The target is the protein ApaG: MNSTTTQGVTVSVSTSYLSEYSSPNQEHFVFAYRIDIRNHSEYTVKLLRRHWHIYDANGVVREVEGEGVVGQQPTLEPGDAHQYVSGCNLKTGIGKMRGTYLMERVADGRTFEVEIPEFTLVVPFRLN

The starting nanobody, numbered sequentially along its chain: QVQLVESGGGSVQAGGSLRLSCAASGRTSKIINMAWFRQAPGKERENVAVIDLVGGITYYAESVKGRFTISRDNAKNTVYLQMNSLKPEDTAVYYCAATYKFSHNPFSPSAYDYWGQGTQVTVSS

Modelled complex:
Amino acid sequence: MNSTTTQGVTVSVSTSYLSEYSSPNQEHFVFAYRIDIRNHSEYTVKLLRRHWHIYDANGVVREVEGEGVVGQQPTLEPGDAHQYVSGCNLKTGIGKMRGTYLMERVADGRTFEVEIPEFTLVVPFRLN
Amino acid sequence: QVQLVESGGGSVQAGGSLRLSCAASGRTSKIINMAWFRQAPGKERENVAVIDLVGGITYYAESVKGRFTISRDNAKNTVYLQMNSLKPEDTAVYYCAATYKFSHNPFSPSAYDYWGQGTQVTVSS
Repeated sequence: MNSTTTQGVTVSVSTSYLSEYSSPNQEHFVFAYRIDIRNHSEYTVKLLRRHWHIYDANGVVREVEGEGVVGQQPTLEPGDAHQYVSGCNLKTGIGKMRGTYLMERVADGRTFEVEIPEFTLVVPFRLN
Repeated sequence: QVQLVESGGGSVQAGGSLRLSCAASGRTSKIINMAWFRQAPGKERENVAVIDLVGGITYYAESVKGRFTISRDNAKNTVYLQMNSLKPEDTAVYYCAATYKFSHNPFSPSAYDYWGQGTQVTVSS
């Protein structure tokens, strides 16, 4: 599990390979990632947008950018946390993801980016 | 290639409870999300609750938080909606839905490929 804190907001990531959803013979490798976002700052913040960079070992880079996470724009008071799960497909069994969340301080409307820690996506049978 | 069959609907007085069941059959092992939606006459179909079967995370529409609970059977083929403190506004046809895909918005009906036929819930005062 990887963690990074930006301006008092901690993002933690864990991953798993979903063998039942994958078809290696068809270059289709599915991974899940679980995100925990925890507000340790003194401000109430709202998650507005996510921005992902997805790197496949074949050299392909994809970007995903949009509003919210899993259809939600959670508002986190000091001490609050939000968890979600989503997934990523790769054409190889090896890759990585990194990105940011755009957050808004509710009281004054100021925005700032929160780093998502870079994490690897590796099928278990390639870890040896 | 998954079939969904809802049950447990009926009529109840306000303040009462009902438990809906959604039995899934066919290719159930690859389902990523299951959800309950509802549709009242003359209104658009709206999300009630979502369960992420990969991560075990549940989500609720604001109008039902604290009153409804989505859950799954340990056997993995049945999802439930426990509806407590029912109100006349909860009157609708309730639909179970499933998808094999991760979605950026699992509250949208367009995120789901498979649907049950629905079960009527009627809440009277």

All structures here are computer models of the two proteins together, and every binding outcome is a prediction from those models.

Trial 1 made the substitution K30L in the binder's CDR1, where lysine rested against target Y21. The change was predicted to be damaging. Leucine kept that contact and added target E20, while binder V54 reached target V85, so the contacts alone did not explain the setback.

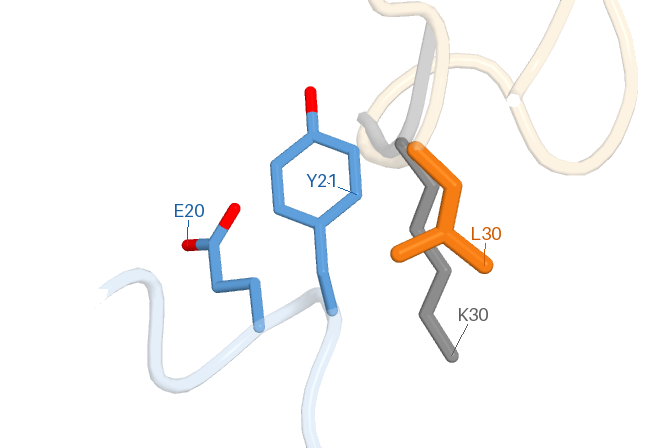
K30L beside target E20 and Y21, with the old side chain in gray, the new one in orange and target residues in blue. The close-ups each come from a single predicted structure, whose polar contacts are dashed; a bond that most other predictions lack is treated as absent in the text.

Trial 2 combined K30R, at the same contact with target Y21, and I57T in CDR2, where isoleucine lay against target Y84 and V85. The pair was predicted to be severely damaging, and no reliable binding arrangement emerged. Polar threonine may have suited that hydrophobic patch poorly, although either substitution could have been responsible.

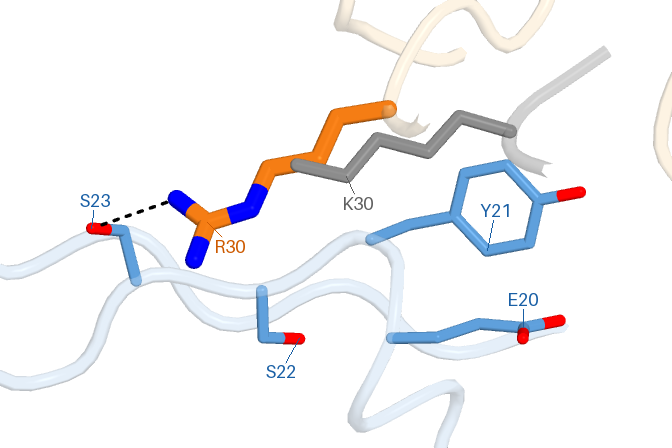
K30R with target E20, Y21, S22 and S23.

In trial 3, G55D replaced a CDR2 glycine whose backbone formed a hydrogen bond with target R34. This was predicted to be highly damaging. The binder could not be placed with confidence, despite the chance of a salt bridge to R34. Perhaps a charge was too costly to bury against the target's strands near V85.

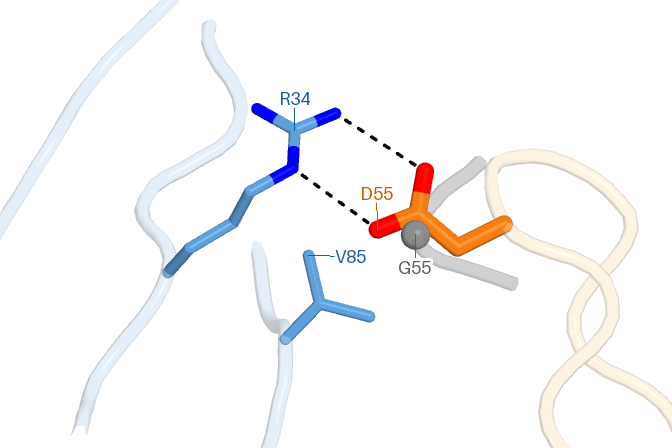
G55D near target R34 and V85.

Trial 4 changed CDR2 with G56R and Y59V. The glycine had no lasting contact with the target, while the tyrosine leaned on target Q72. Together they were predicted to be damaging. Neither new residue held a contact, and the binder shifted. Its CDR1 gained hydrogen bonds to target E20, S22 and Q26, but binder I57 left target V85, and binder H104 and N105 lost their hold on target G71. Removing the aromatic ring may have loosened this side of the interface, though its effect was not separated from the arginine's.

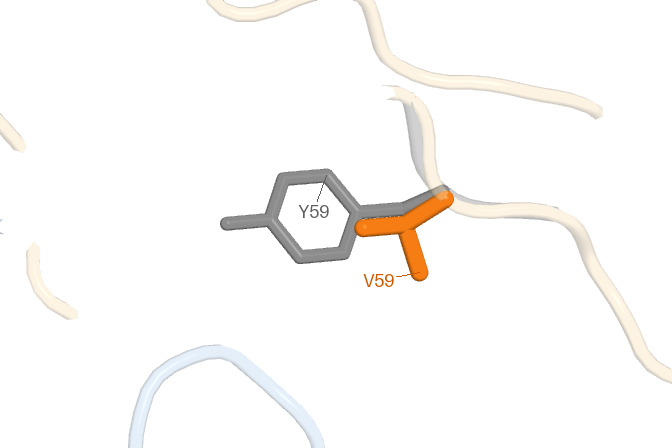
Y59V, with the old binder overlaid on the new pose and no target residue close enough to draw.

Trial 5 introduced S103K in CDR3, where serine only grazed target V70. It was predicted to be tolerated, with no clear gain, and was not kept. Lysine found no steady partner, suggesting that this side chain contributed little to the interface.

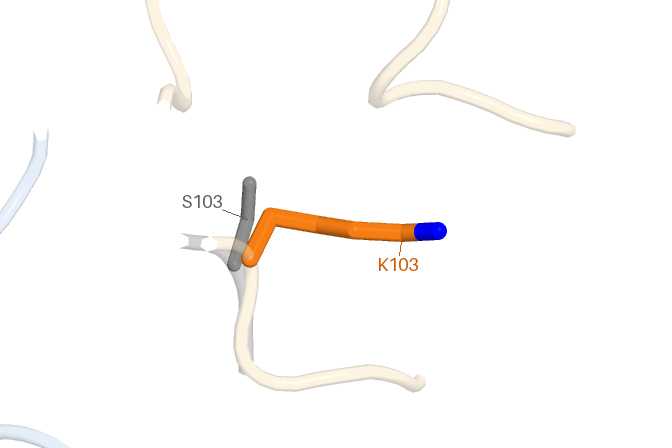
S103K, with no target residue near enough to show.

Trial 6 paired G55R with F102K. Glycine's backbone had bonded to target R34, and the CDR3 phenylalanine had nestled against target L18, S86 and G87. The predicted effect was severely damaging, with no dependable model of the complex. Putting positive charge near target R34 and exchanging a well-packed ring for lysine were both plausible causes.

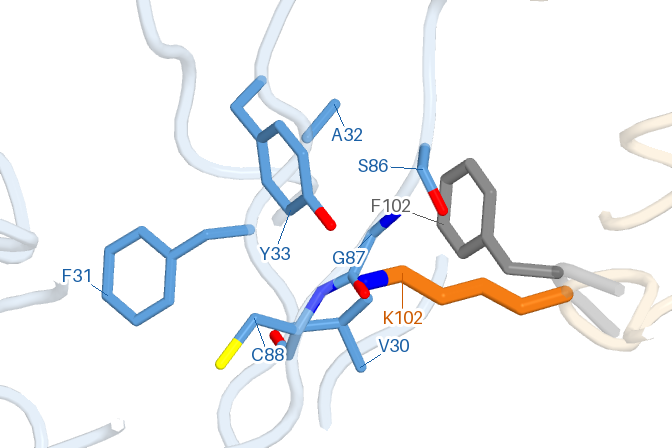
F102K overlaid on the earlier pose, among target V30 to Y33 and S86 to C88.

Trial 7 brought together K30M and I57D, altering the lysine beside target Y21 and the isoleucine on target Y84 and V85. These were predicted to be strongly damaging, leaving the binder's placement uncertain. Aspartate seemed a poor match for a hydrophobic surface, but methionine's share of the effect was unknown.

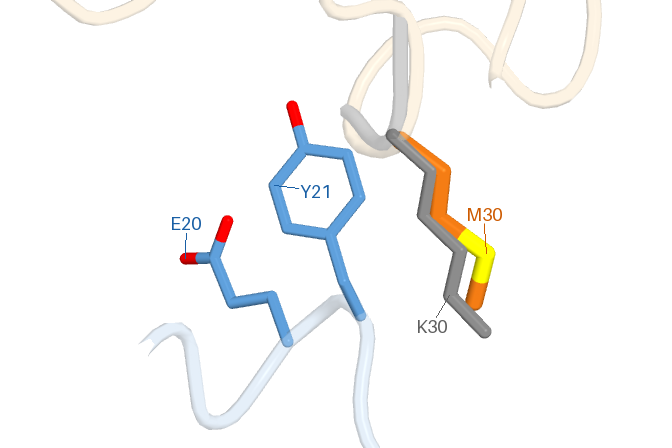
K30M superimposed on the earlier pose, next to target E20 and Y21.

In trial 8, V54M lengthened a CDR2 side chain that touched target L18 and Y21. It was predicted to be highly damaging, and the modelled complex became unreliable. Since both residues are hydrophobic, shape probably mattered: a compact, branched valine may fit where a longer, flexible methionine cannot.

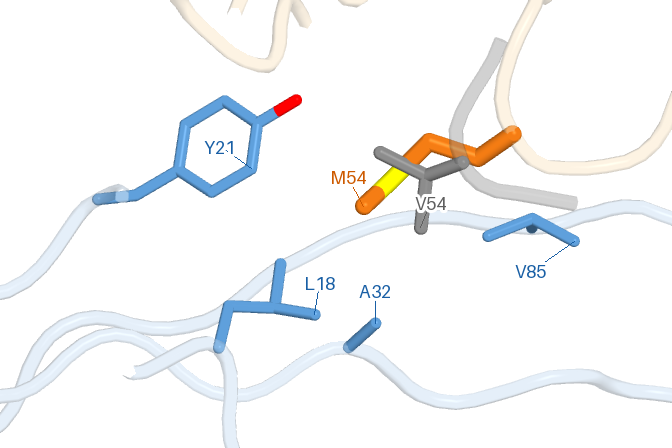
V54M among target L18, Y21, A32 and V85.

Trial 9 made P106V in CDR3, where proline sat against target V70. This was predicted to be strongly advantageous, and the variant replaced the starting design as the baseline. Valine preserved the packing and added a backbone-to-backbone hydrogen bond with V70. Proline has no amide hydrogen to donate and restricts the shape of a loop, so replacing it probably enabled that bond while keeping a similarly sized hydrophobic group.

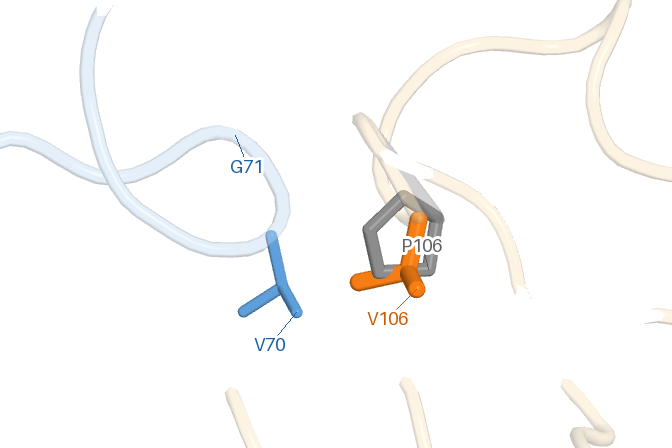
P106V alongside target V70 and G71.

Trial 10 tested Y59Q, replacing a tyrosine that now contacted target V70 and Q72. The substitution was predicted to be damaging. Glutamine formed a hydrogen bond with Q72 but no longer touched V70, and binder V54 picked up target V85. An exposed hydrogen bond competes with water, and this one probably could not repay the loss of the broad aromatic surface.

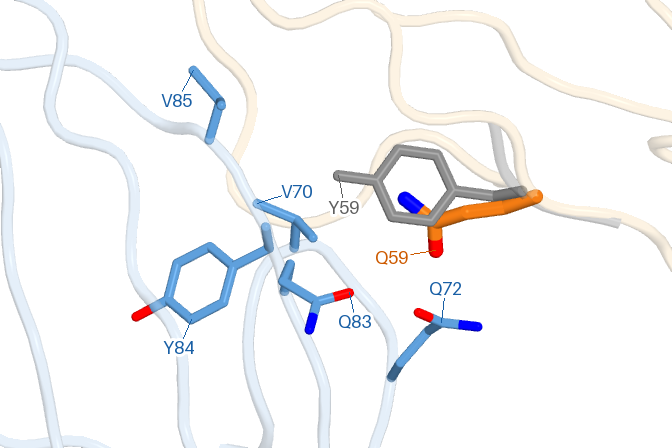
Y59Q with target V70, Q72 and Q83 to V85.

Trial 11 applied K30P and I32R to CDR1 residues that both rested on target Y21. The combination was predicted to be severely damaging. Both replacements still touched Y21, and proline's backbone hydrogen-bonded to it, but binder V106 lost its packing against target V70. A stiffer loop or a relocated charge may have disturbed how the whole binder sat, although the local contacts offered little explanation.

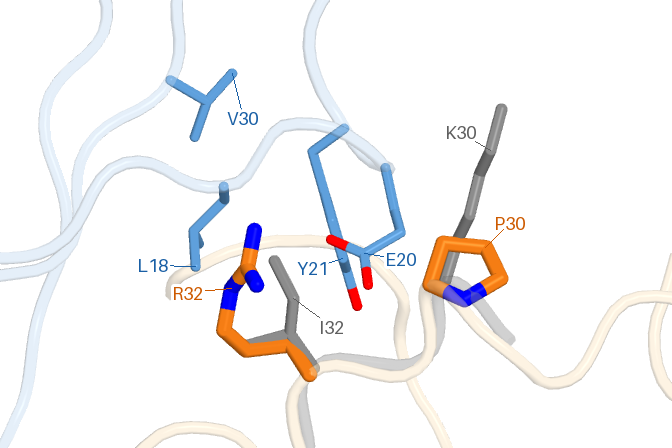
K30P and I32R near target L18, E20, Y21 and V30.

In trial 12, I57V shortened an isoleucine that spanned target R34, Q83, Y84 and V85. It was predicted to be tolerated, with essentially no change, and the baseline kept isoleucine. Valine retained only the V85 contact, suggesting that a branched hydrophobic group there mattered more than the extra reach.

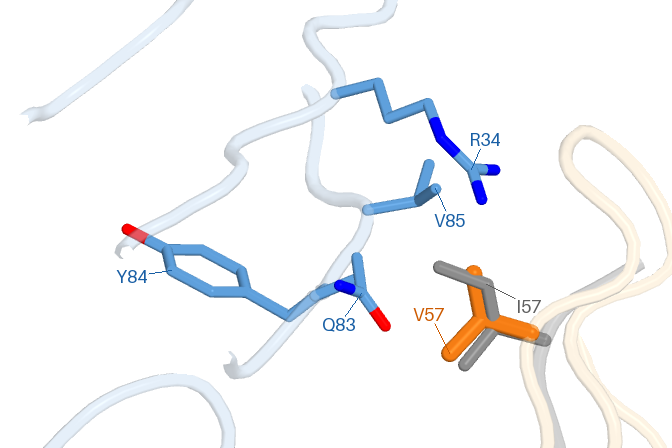
I57V facing target R34, Q83, Y84 and V85.

Trial 13 made F102T, removing the ring that lay on target L18, S86 and G87. The change was predicted to be highly damaging, and no convincing binding mode remained. Target G87 has no side chain, which probably left a flat surface that phenylalanine could cover and small, polar threonine could not. That reading also fitted the earlier variant containing F102K.

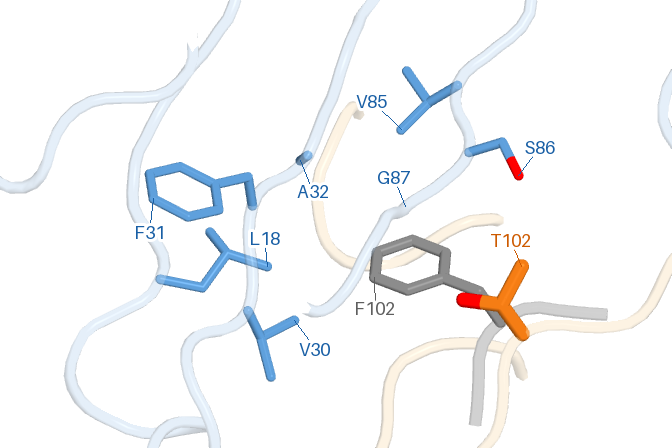
F102T overlaid on the earlier pose, with target L18, V30 to A32 and V85 to G87.

Trial 14 introduced N105A in CDR3, where asparagine touched target G71. It was predicted to be strongly damaging. Alanine made no lasting contact, and binder V106 lost its backbone hydrogen bond with target V70, even as binder H104 gained contacts with target V69 and V70. Asparagine may therefore have helped hold the loop in the shape needed for backbone pairing.

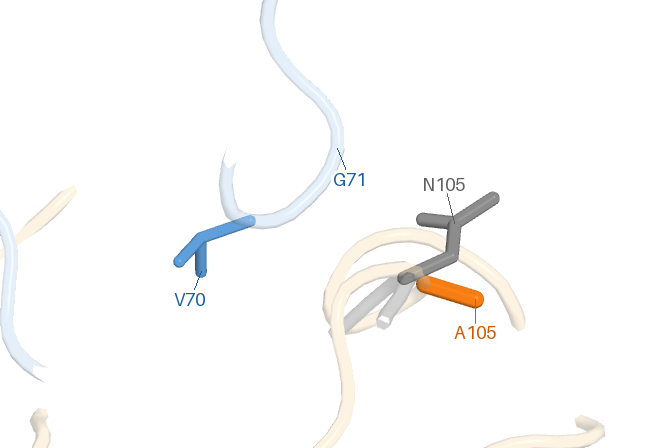
N105A beside target V70 and G71.

Trial 15 combined D52E and G55F in CDR2. Aspartate had touched target V85, and glycine's backbone had bonded to target R34. The pair was predicted to be advantageous and joined P106V in the baseline. Glutamate stayed on V85. Phenylalanine gave up the hydrogen bond but spread across target S14, T15, S16, A32, Y33, R34 and V85, while binder I57 lost target Y84. Covering these strands with an uncharged ring was a plausible benefit, though neither substitution was tested alone. At least alongside E52, position 55 had room for a large side chain.

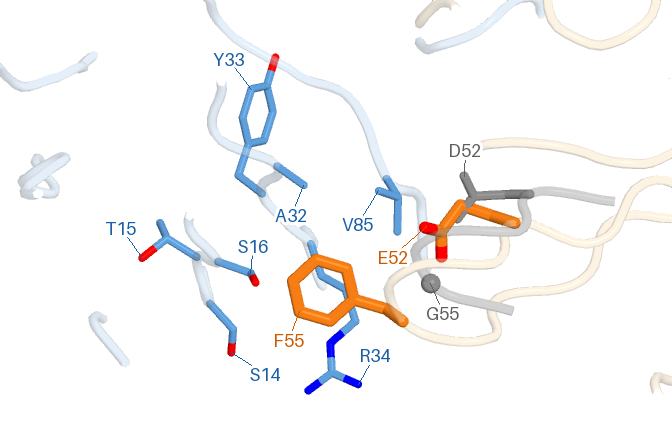
G55F and D52E with target S14 to S16, A32 to R34 and V85.

Trial 16 made I57V in this baseline, where isoleucine contacted target R34, Q83 and V85. Here it was predicted to be advantageous, and it was carried forward. Valine kept the same partners, so the contacts gave no direct reason for the gain. The smaller side chain may have fitted more comfortably beside binder F55 and E52, which would explain why a previously neutral substitution now helped.

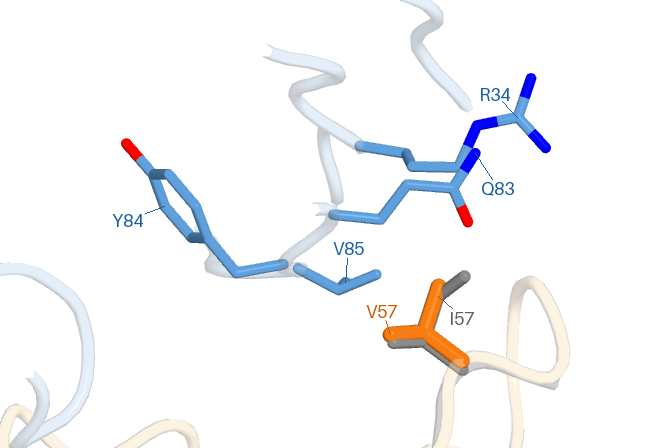
I57V shown with target R34, Q83, Y84 and V85.

Trial 17 paired F55R with Y59R. Phenylalanine had covered the target strands around S16, A32 and R34, while tyrosine now lay against target V70 and Y84 and hydrogen-bonded to the backbone of target V85. The pair was predicted to be severely damaging. The binder moved, with R55 leaving the old patch to touch V70 and bond to the V85 backbone, and R59 only brushing target V70 and G71. Binder E52 and V57 lost their contacts with target V85 and R34, respectively, and new contacts elsewhere did not compensate. Flexible, charged side chains probably could not reproduce the rings' packing, though their individual effects were unresolved.

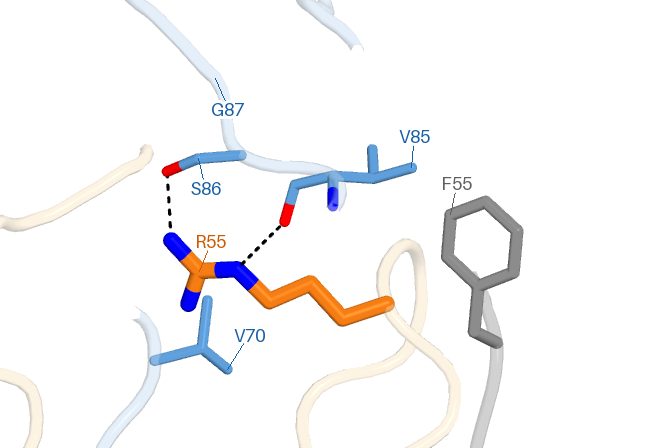
F55R, with the old binder overlaid on the new pose, near target V70, V85, S86 and G87.

The best design carried D52E, G55F, I57V and P106V. It had a confidently modelled interface and was predicted to be a large improvement on the start.

Its sequence: QVQLVESGGGSVQAGGSLRLSCAASGRTSKIINMAWFRQAPGKERENVAVIELVFGVTYYAESVKGRFTISRDNAKNTVYLQMNSLKPEDTAVYYCAATYKFSHNVFSPSAYDYWGQGTQVTVSS

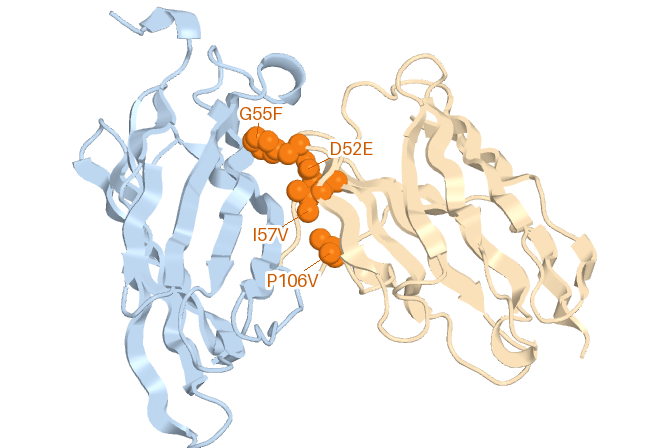
The whole final complex, with the target in pale blue, the binder in pale orange and side chains that differ from the start as orange spheres.

Overall, the predictions favored a binder that covered ApaG's strands with aromatic and compact hydrophobic side chains while pairing its backbone with the target loop at V70 and G71. In CDR2, that meant F55, introduced together with E52, across the patch around target A32, R34 and V85. It also meant small branched residues at binder positions 54 and 57, and tyrosine at 59 against target V70 and Y84.

In CDR3, the models favored an aromatic ring at 102 over target L18, S86 and G87, with binder H104 bonding to target R50 and G71, N105 resting on G71, and F107 against target G71 and Q72. The clearest individual gain came from valine at 106, which offered target V70 both hydrophobic packing and a backbone hydrogen bond. CDR1 did best with its original K30, I31 and I32 around target Y21.

The predictions disfavored lengthening binder V54, trimming N105 and removing the rings at 59 or 102. Variants with charge at 55 or polar residues at 57 also fared badly, although most carried another substitution. Extra contacts alone did not ensure a predicted gain, especially when CDR3 lost part of its hold on target V70 and G71.